# Side-chain swaps in an antibody Fv against a DUF3343 protein

The target is a DUF3343 domain-containing protein from Eubacteriales: MNNKKCYLFFSGYYVVSTASQLLARYQVSNRIVRAPVYLRDSCNFAVLIDAEDEQRSLTLLEKAKIALEKKAYTAKTM

The starting Fv, with its heavy chain (HC) and light chain (LC) each numbered sequentially, is: VH: QVQLQESGPGLVKPSETLSLTCTVSGGSISSSKYFWTWIRQSPGKGLEWIGHIRHSGSTSYNPSLKSRLTISIDTSKTQFSLKLSSVTAADTAIYYCVRRNPLIGLDIWGQGTMVTVSS VL: DIQMTQSPSSLSASVGDRVTITCQASQDLLFGVNWYQQKPGKAPKLLIYDSDKLQTGVPSRFSGSGSGTDFTFTISSLQPEDIATYFCQHDDGSLIAFGGGTKVEIK

The two are predicted to dock like this:
């Protein structure tokens, strides 16, 4: 089963929560997760989405003026 | 070029189930990019969104129709379908299947099929 | 949830006239509106998206503007082939809402 995920990182937990709520309002399934240590930057938490929703999520964040710090994908362990 | 075509009975009796199929040609419906959408237009009324389905089977329905509505997808046949149960005269309309790009809009429309609900 | 109020319901204008149609949303919109043209007996066609972006292949005499709750669609110089009904549309992510339409006729 191919369940590729994308982590979206923000400057602090308030922004993470705001981003998660925006995406949910616009029908992007997401959850707030503790980010893997090697991916963390400003905040220990990230918004996790299905990778197929990445472009739509980025467009929503941009229109809402929510600054994304970085994104990362789940590593393929093949 | 991607084309959408509606098919199904044009006449449905009150209380029965309206059933339509949209066949997508010139492309695949397996892409995560698009929402496969049903829209209807009553004679003398405007356009009404019915609902949509994604390649994954995930659906979103108009709340006013949700209790009577099922949308399904068959990616191997490049088709998606609409079932609306317990129809009344208020469900008489031209039904369109439509490709929705959620970043742009309703960019490809079928030609529409008239469905009449009558005894 | 969001209602789209479109005006006028119909209008009549001469070839070459500037035509303006308005659409008002019941709440502020994050994405603005789309505009569709429907010629008699045909399916609607997308002309303008995100309030002011021209869809590929659409003539430049069509334009849109607005933000928040108030949106405008303009035909800068009406042509005979522009006889149609025009619809505004909003997508709030969970519900697509259409305006009631504006029928445009030539005098």
């Amino acid at each position: 089963m191919n369940n590729k995920k994308c982590y979206l990182f923000f400057s602090g937990y308030y922004v993470v929560s705001t981003a998660s709520q925006l995406l949910a309002r616009y029908q992007v399934s997401n959850r707030i997760v503790r980010a893997p240590v090697y991916l963390r930057d400003s905040c220990n938490f990230a918004v996790l989405i299905d990778a197929e929703d990445e472009q739509r999520s980025l467009t929503l964040l941009e229109k809402a003026k929510i600054a994304l710090e970085k994104k990362a994908y789940t590593a393929k362990t093949m | 070029q991607v084309q959408l075509q509606e098919s199904g009975p044009g006449l449905v009796k009150p209380s029965e189930t309206l059933s339509l199929t949209c066949t997508v040609s010139g492309g695949s419906i397996s892409s995560s990019k698009y929402f496969w959408t049903w829209i209807r237009q009553s004679p003398g009324k405007g356009l009404e969104w019915i609902g949509h389905i994604r390649h994954s089977g995930s659906t979103s329905y108009n709340p006013s129709l949700k209790s009577r509505l099922t949308i399904s997808i068959d990616t191997s046949k490049t088709q998606f379908s609409l079932k609306l149960s317990s129809v009344t005269a208020a469900d008489t309309a031209i039904y369109y299947c439509v490709r929705r790009n959620p970043l742009i809009g309703l960019d490809i429309w079928g030609q529409g099929t008239m469905v009449t609900v009558s005894s | 949830d969001i209602q789209m109020t479109q005006s006028p319901s119909s209008l009549s204008a001469s070839v070459g006239d500037r035509v303006t149609i308005t659409c008002q949303a019941s709440q502020d919109l994050l994405f603005g509106v789309n505009w569709y043209q429907q010629k008699p007996g045909k399916a609607p066609k997308l002309l303008i998206y995100d309030s002011d972006k021209l869809q590929t292949g659409v003539p430049s005499r069509f334009s849109g503007s607005g933000s928040g709750t108030d949106f405008t669609f303009t035909i800068s110089s009406l042509q005979p082939e522009d006889i149609a009904t025009y619809f505004c549309q909003h997508d709030d992510g969970s519900l697509i809402a259409f305006g009631g339409g504006t029928k445009v006729e030539i005098k």

All structures and binding effects here are computed, and none has been measured.

## Step 1: HC L103Y

If HC L103Y is introduced, binding is predicted to be impaired. In the template, which for now is the starting design, this CDR-H3 leucine lies against target Arg56 and Thr59. The tyrosine variant cannot be placed reliably on the target, so one can only infer that the bulkier ring is a poor fit.

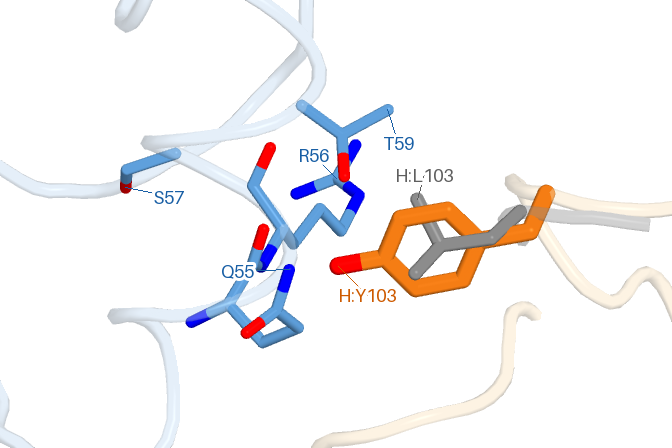
HC L103Y near target Gln55, Arg56, Ser57 and Thr59, with the old side chain gray, the new one orange and target residues blue. Here and below, any dashes link polar atoms that lie close in one sampled model; some don't hold up in repeat predictions, and the text doesn't count them.

## Step 2: LC F31E

Predicted binding strength for LC F31E is lower than for the template. Phe31 in CDR-L1 rests on target Tyr26, Leu60 and Lys63, and the glutamate variant has no dependable pose. An acid could in principle pair with the lysine, but this patch probably favors nonpolar contact.

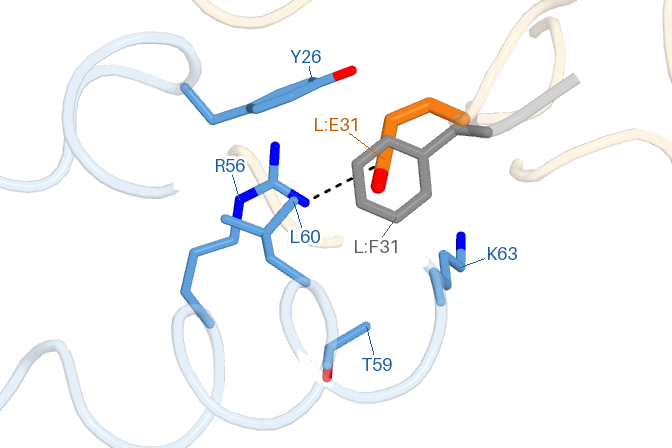
LC F31E with target Tyr26, Arg56, Thr59, Leu60 and Lys63.

## Step 3: HC L103R

The swap is HC L103R, and the modelled hold on the target is looser. Again no clear binding mode replaces the leucine's contacts with target Arg56 and Thr59. Arginine is longer than leucine, like the tyrosine in step 1, and may also be repelled by target Arg56.

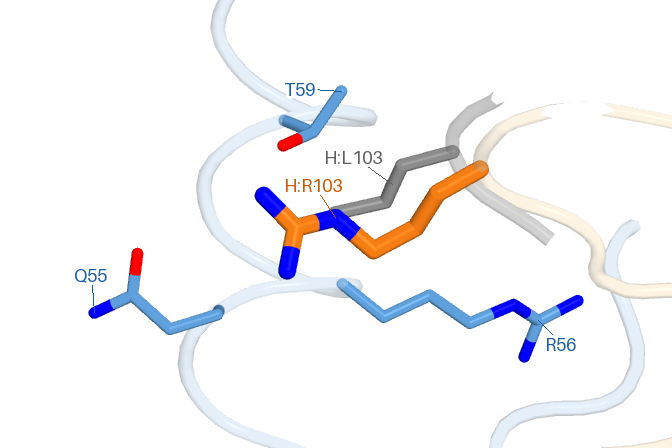
HC L103R beside target Gln55, Arg56 and Thr59.

## Step 4: LC L30H and G93N

Carrying LC L30H and G93N, the binder is predicted to bind less well than the template. Leu30 in CDR-L1 nestles against target Tyr26, Lys63 and Ala64, while Gly93 in CDR-L3 only grazes target Tyr26 and Gln27. The variant's placement is uncertain. Histidine may be too polar, or asparagine may crowd the loop, and this pair cannot tell us which.

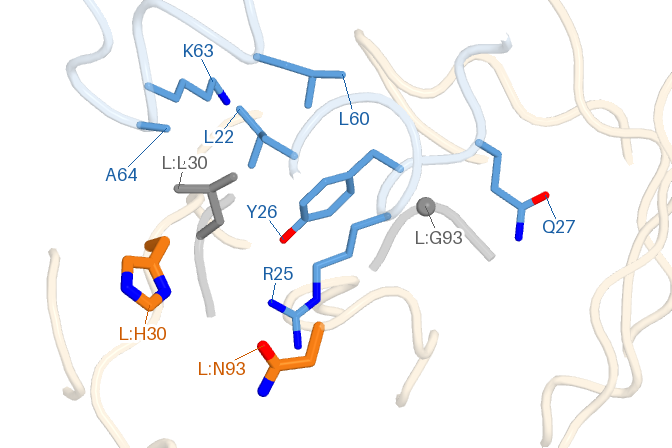
LC L30H and G93N with target Leu22, Arg25, Tyr26, Gln27, Leu60, Lys63 and Ala64.

## Step 5: LC D50Q and D92Q

Together, LC D50Q and D92Q are predicted to disfavor binding. Asp50 in CDR-L2 forms a salt bridge with target Lys63, and Asp92 in CDR-L3 sits at the fringe of target Arg25 and Tyr26. No trustworthy pose emerges with the glutamines. Removing negative charge opposite basic residues is a plausible cause, though the two swaps are not separated.

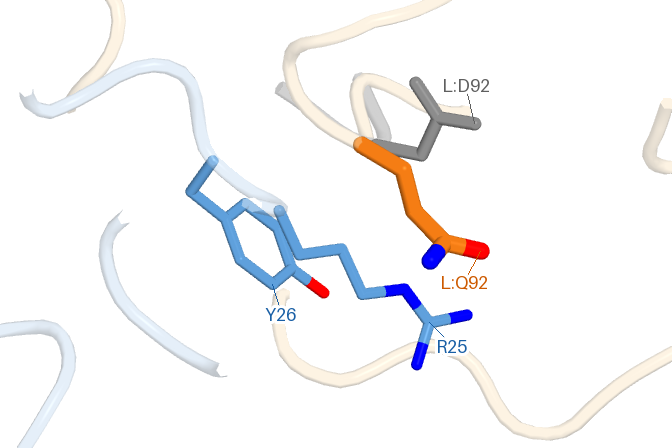
LC D92Q next to target Arg25 and Tyr26.

## Step 6: LC F31L

In the computed comparison, LC F31L strengthens binding. Leucine keeps the phenylalanine's contacts with target Tyr26 and Lys63 but gives up the one with Leu60, so the contacts alone do not explain the gain. Taken with step 2, it suggests that the site suits a nonpolar side chain of moderate size. F31L joins the template.

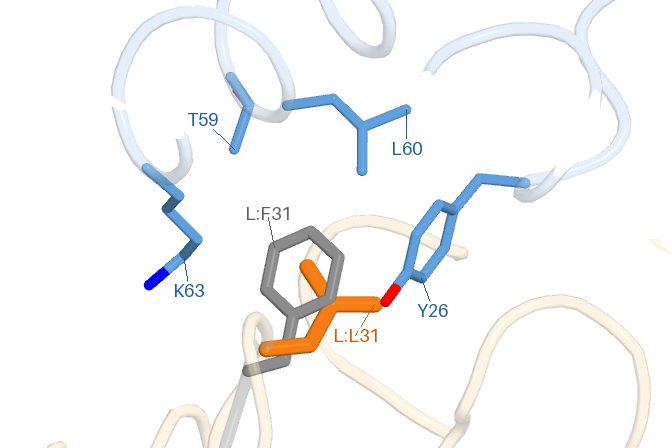
LC F31L with target Tyr26, Thr59, Leu60 and Lys63.

## Step 7: HC R54Y

If HC R54Y is introduced, the predicted verdict is a large impairment. Arg54 in CDR-H2 makes salt bridges with target Glu52 and Asp53, although it also lies near the like-charged target Arg56. The tyrosine variant has no reliable pose. This particular template seems to depend on those salt bridges, with too little elsewhere to make up for them.

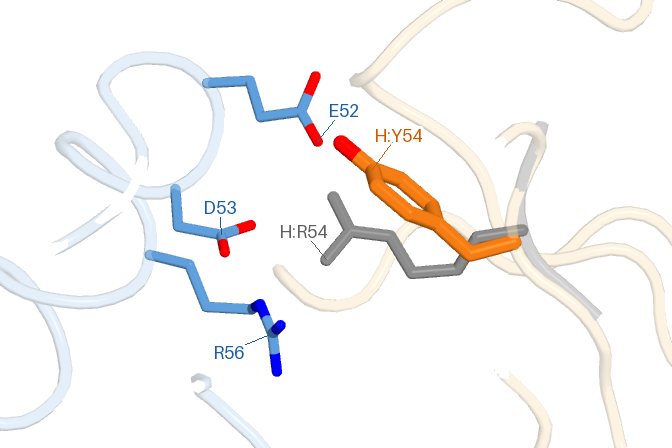
HC R54Y laid onto the earlier design's pose, with target Glu52, Asp53 and Arg56.

## Step 8: HC S32G and P102L

Binding strength with HC S32G and P102L is computed to fall below the template's. In CDR-H1, the serine's packing on target Glu52 becomes a hydrogen bond from the glycine backbone. In CDR-H3, leucine leans on target Arg56 just as proline does, and HC Arg100 now sits close to that same positive charge. Repulsion or floppier loops could be responsible, but neither swap is tested alone.

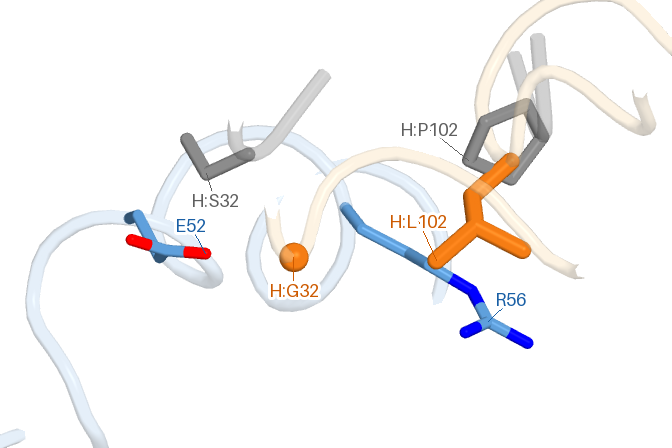
HC S32G and P102L with target Glu52 and Arg56.

## Step 9: HC S60R

The swap is HC S60R, and the predicted hold on the target is tighter. Ser60 in CDR-H2 hydrogen bonds to target Gln27. Arginine instead lies along Gln27 and reaches the backbone of target Ala24 and Arg25, while LC Asp92 gains a salt bridge with Arg25.

Those target residues lie near the end of a helix, where backbone carbonyls often lack partners. A long, positive hydrogen bond donor suits such a spot, which probably explains the gain. The template now carries LC F31L and HC S60R.

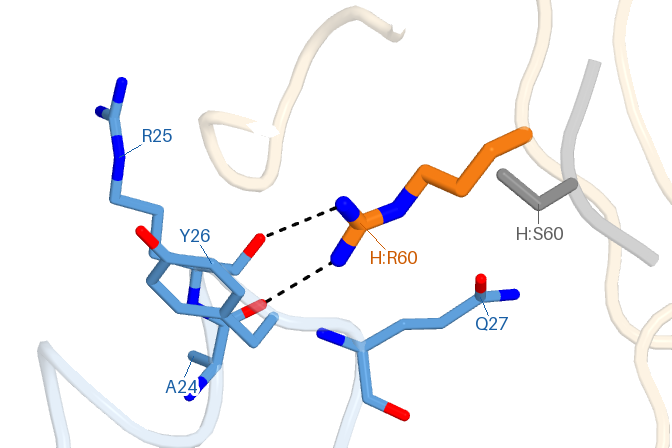
HC S60R with target Ala24, Arg25, Tyr26 and Gln27.

## Step 10: HC L103Y on the current template

Carrying HC L103Y, the binder is greatly impaired in predicted binding relative to the template. This time a pose can be read. Tyrosine hydrogen bonds to the backbone of target Gln55 and packs against Gln55 and Arg56, but drops the leucine's contact with Thr59.

Elsewhere, LC Leu31 reaches target Leu60 and HC Arg54 is no longer near target Arg56. However, HC Ser32 and His55 both lose their grip on target Glu52. The larger residue seems to shift the heavy chain, making local contacts at the expense of others.

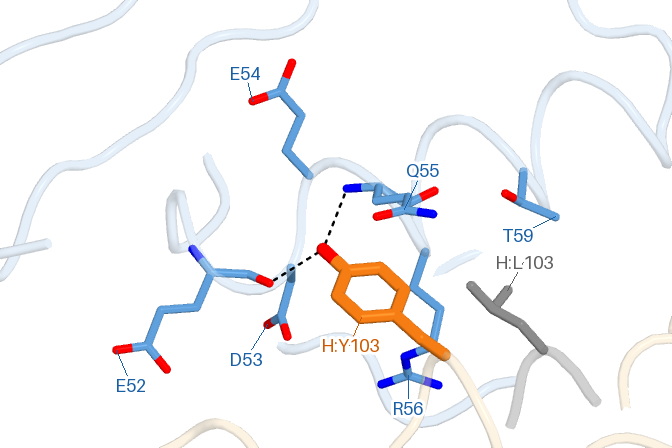
HC L103Y with target Glu52, Asp53, Glu54, Gln55, Arg56 and Thr59.

## Step 11: HC P102S and LC L30F

HC P102S with LC L30F is expected to disfavor binding. Serine keeps the proline's contact with target Arg56, and phenylalanine extends the leucine's footprint to target Leu22 and Leu60. HC Phe35 meets target Gln27, and HC Ser32 trades packing for hydrogen bonds with target Glu52 and Asp53.

HC Arg54 is also clear of target Arg56, but HC His55 loses its hydrogen bond to target Glu52. These mostly favorable-looking changes do not explain the decline, and it cannot be pinned on either swap.

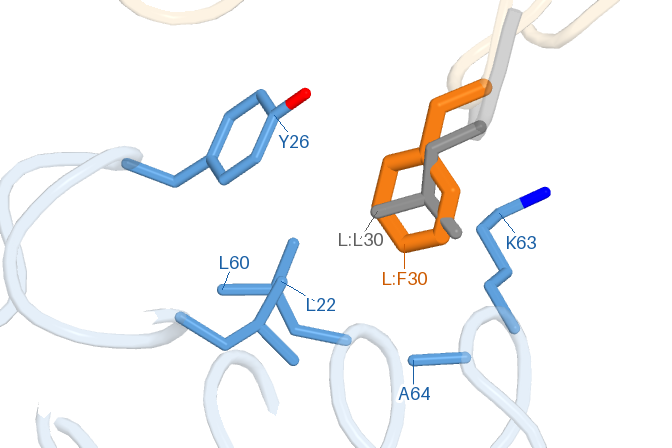
LC L30F with target Leu22, Tyr26, Leu60, Lys63 and Ala64.

## Step 12: HC R54W and LC L30E

In the computed comparison, HC R54W with LC L30E weakens binding sharply. The template's Arg54 pairs with target Asp53 and hydrogen bonds to the backbone of target Gln27, while its Leu30 covers target Tyr26, Lys63 and Ala64. The variant has no credible placement. Losing the arginine's polar contacts could be enough, as could putting a charge on a largely nonpolar patch.

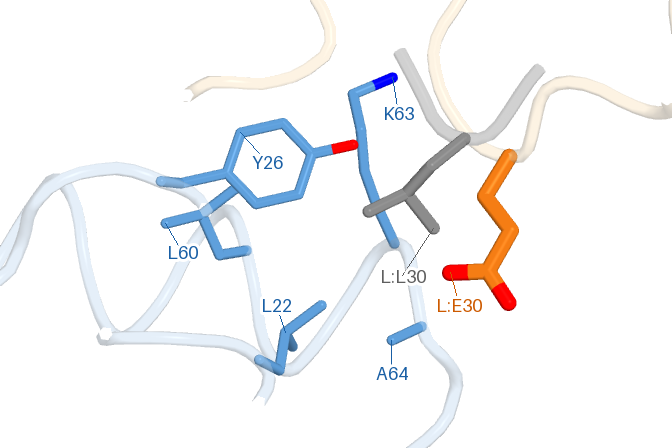
LC L30E laid onto the earlier design's pose, with target Leu22, Tyr26, Leu60, Lys63 and Ala64.

## Step 13: HC R60D

If HC R60D is introduced, the modelled result is a severe impairment, and the pose becomes uncertain. Aspartate is much shorter than arginine and cannot take over as a donor to the backbone of target Ala24 and Arg25. Its negative charge is probably unwelcome near those carbonyls, which agrees with step 9.

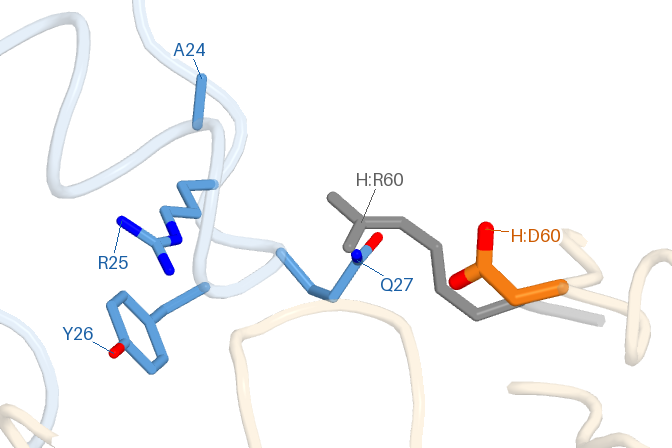
HC R60D beside target Ala24, Arg25, Tyr26 and Gln27.

## Step 14: LC D91Y

Predicted binding strength for LC D91Y is far lower than for the template. Aspartate and tyrosine alike only brush target Tyr26 from this CDR-L3 position. The losses appear on the other chain: HC Ser32 and His55 let go of target Glu52, and HC Arg60 loses its bond to the backbone of target Ala24. Asp91 may help shape the binding surface in a way that a large ring disturbs.

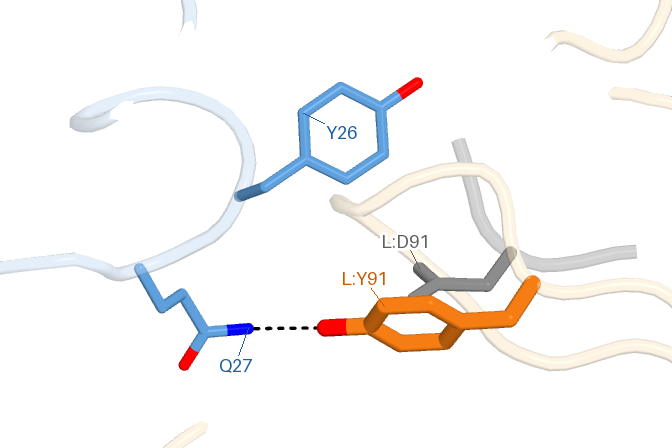
LC D91Y near target Tyr26 and Gln27.

## Step 15: HC R54Y and P102W

The swaps are HC R54Y and P102W, and the predicted hold on the target is much tighter. Tyr54 packs against target Asp53 and hydrogen bonds to it. The arginine's salt bridge and its bond to the backbone of target Gln27 are gone, but so is its like-charge encounter with target Arg56.

Trp102 spreads over target Gln55, Arg56 and Thr59, where proline meets only Arg56, and HC Leu103 leaves that surface. HC Ser32 gains a hydrogen bond to the backbone of target Glu52, while HC Phe35 and Ser58 make new contacts with target Gln27.

A broad indole suits the flat face of an arginine and may anchor the heavy chain well enough to make the salt bridge dispensable. Still, tryptophan cannot take sole credit, because the R54Y variant of step 7 also lacks HC S60R. Both swaps enter the template.

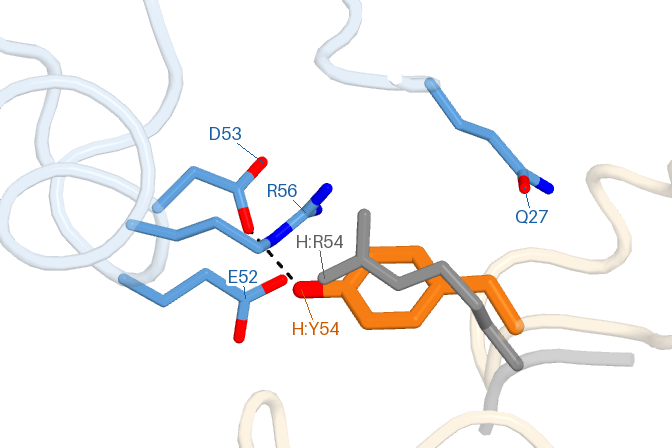
HC R54Y with target Gln27, Glu52, Asp53 and Arg56.

## Step 16: HC F35Q

Carrying HC F35Q, the binder is predicted to bind far less well than the template. Phe35 in CDR-H1 contacts both target Gln27 and Arg56, and with glutamine no dependable pose remains. Although both partners are polar, they seem to favor a rigid ring to lie against over a flexible amide.

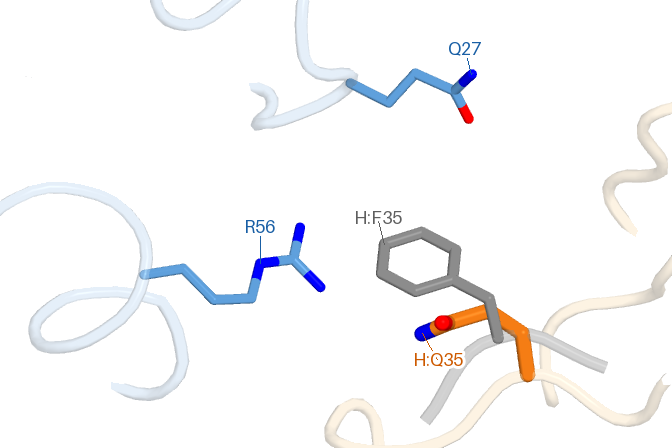
HC F35Q with target Gln27 and Arg56.

## What the target wants

The best design is the one from step 15, carrying LC F31L and HC R54Y, S60R and P102W. It has a confidently modelled interface and is predicted to bind far better than the starting Fv.

Its sequence is: VH: QVQLQESGPGLVKPSETLSLTCTVSGGSISSSKYFWTWIRQSPGKGLEWIGHIYHSGSTRYNPSLKSRLTISIDTSKTQFSLKLSSVTAADTAIYYCVRRNWLIGLDIWGQGTMVTVSS VL: DIQMTQSPSSLSASVGDRVTITCQASQDLLLGVNWYQQKPGKAPKLLIYDSDKLQTGVPSRFSGSGSGTDFTFTISSLQPEDIATYFCQHDDGSLIAFGGGTKVEIK

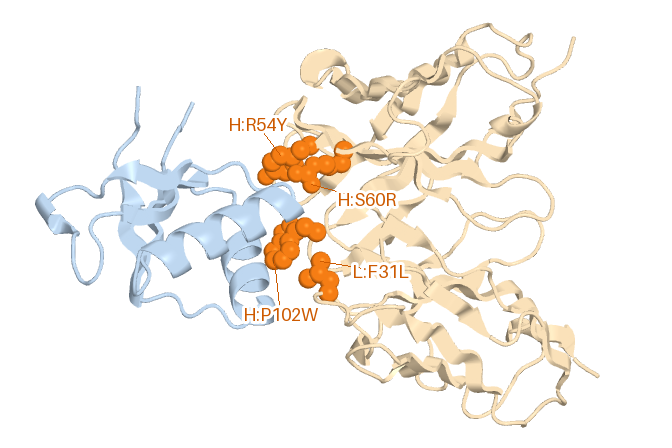
The whole final complex, with the target pale blue, the binder pale orange and side chains that differ from the start as orange spheres.

The predictions favor aromatic surfaces around target Arg56, supplied by HC Phe35 and Trp102. On target Tyr26 and Lys63 they favor moderately sized nonpolar residues, LC Leu30 and Leu31, with the evidence clearest at position 31.

Among polar contacts, they favor a long donor, HC Arg60, for the backbone of target Ala24 and Arg25. The acids LC Asp50 and Asp92, tested only together, pair with target Lys63 and Arg25. HC His52 and Ser58 hydrogen bond to target Gln27, and HC Ser32, His55 and Tyr54 hold target Glu52 and Asp53. Tyr54 is favored only in a design that also has HC Trp102 and Arg60.

The predictions argue against acids at HC 60 or LC 31, glutamine at HC 35, and larger side chains at HC 103 or LC 91. They also discourage judging a swap by its local contacts alone, since several weaker variants lose HC His55's hydrogen bond to target Glu52 through changes made elsewhere.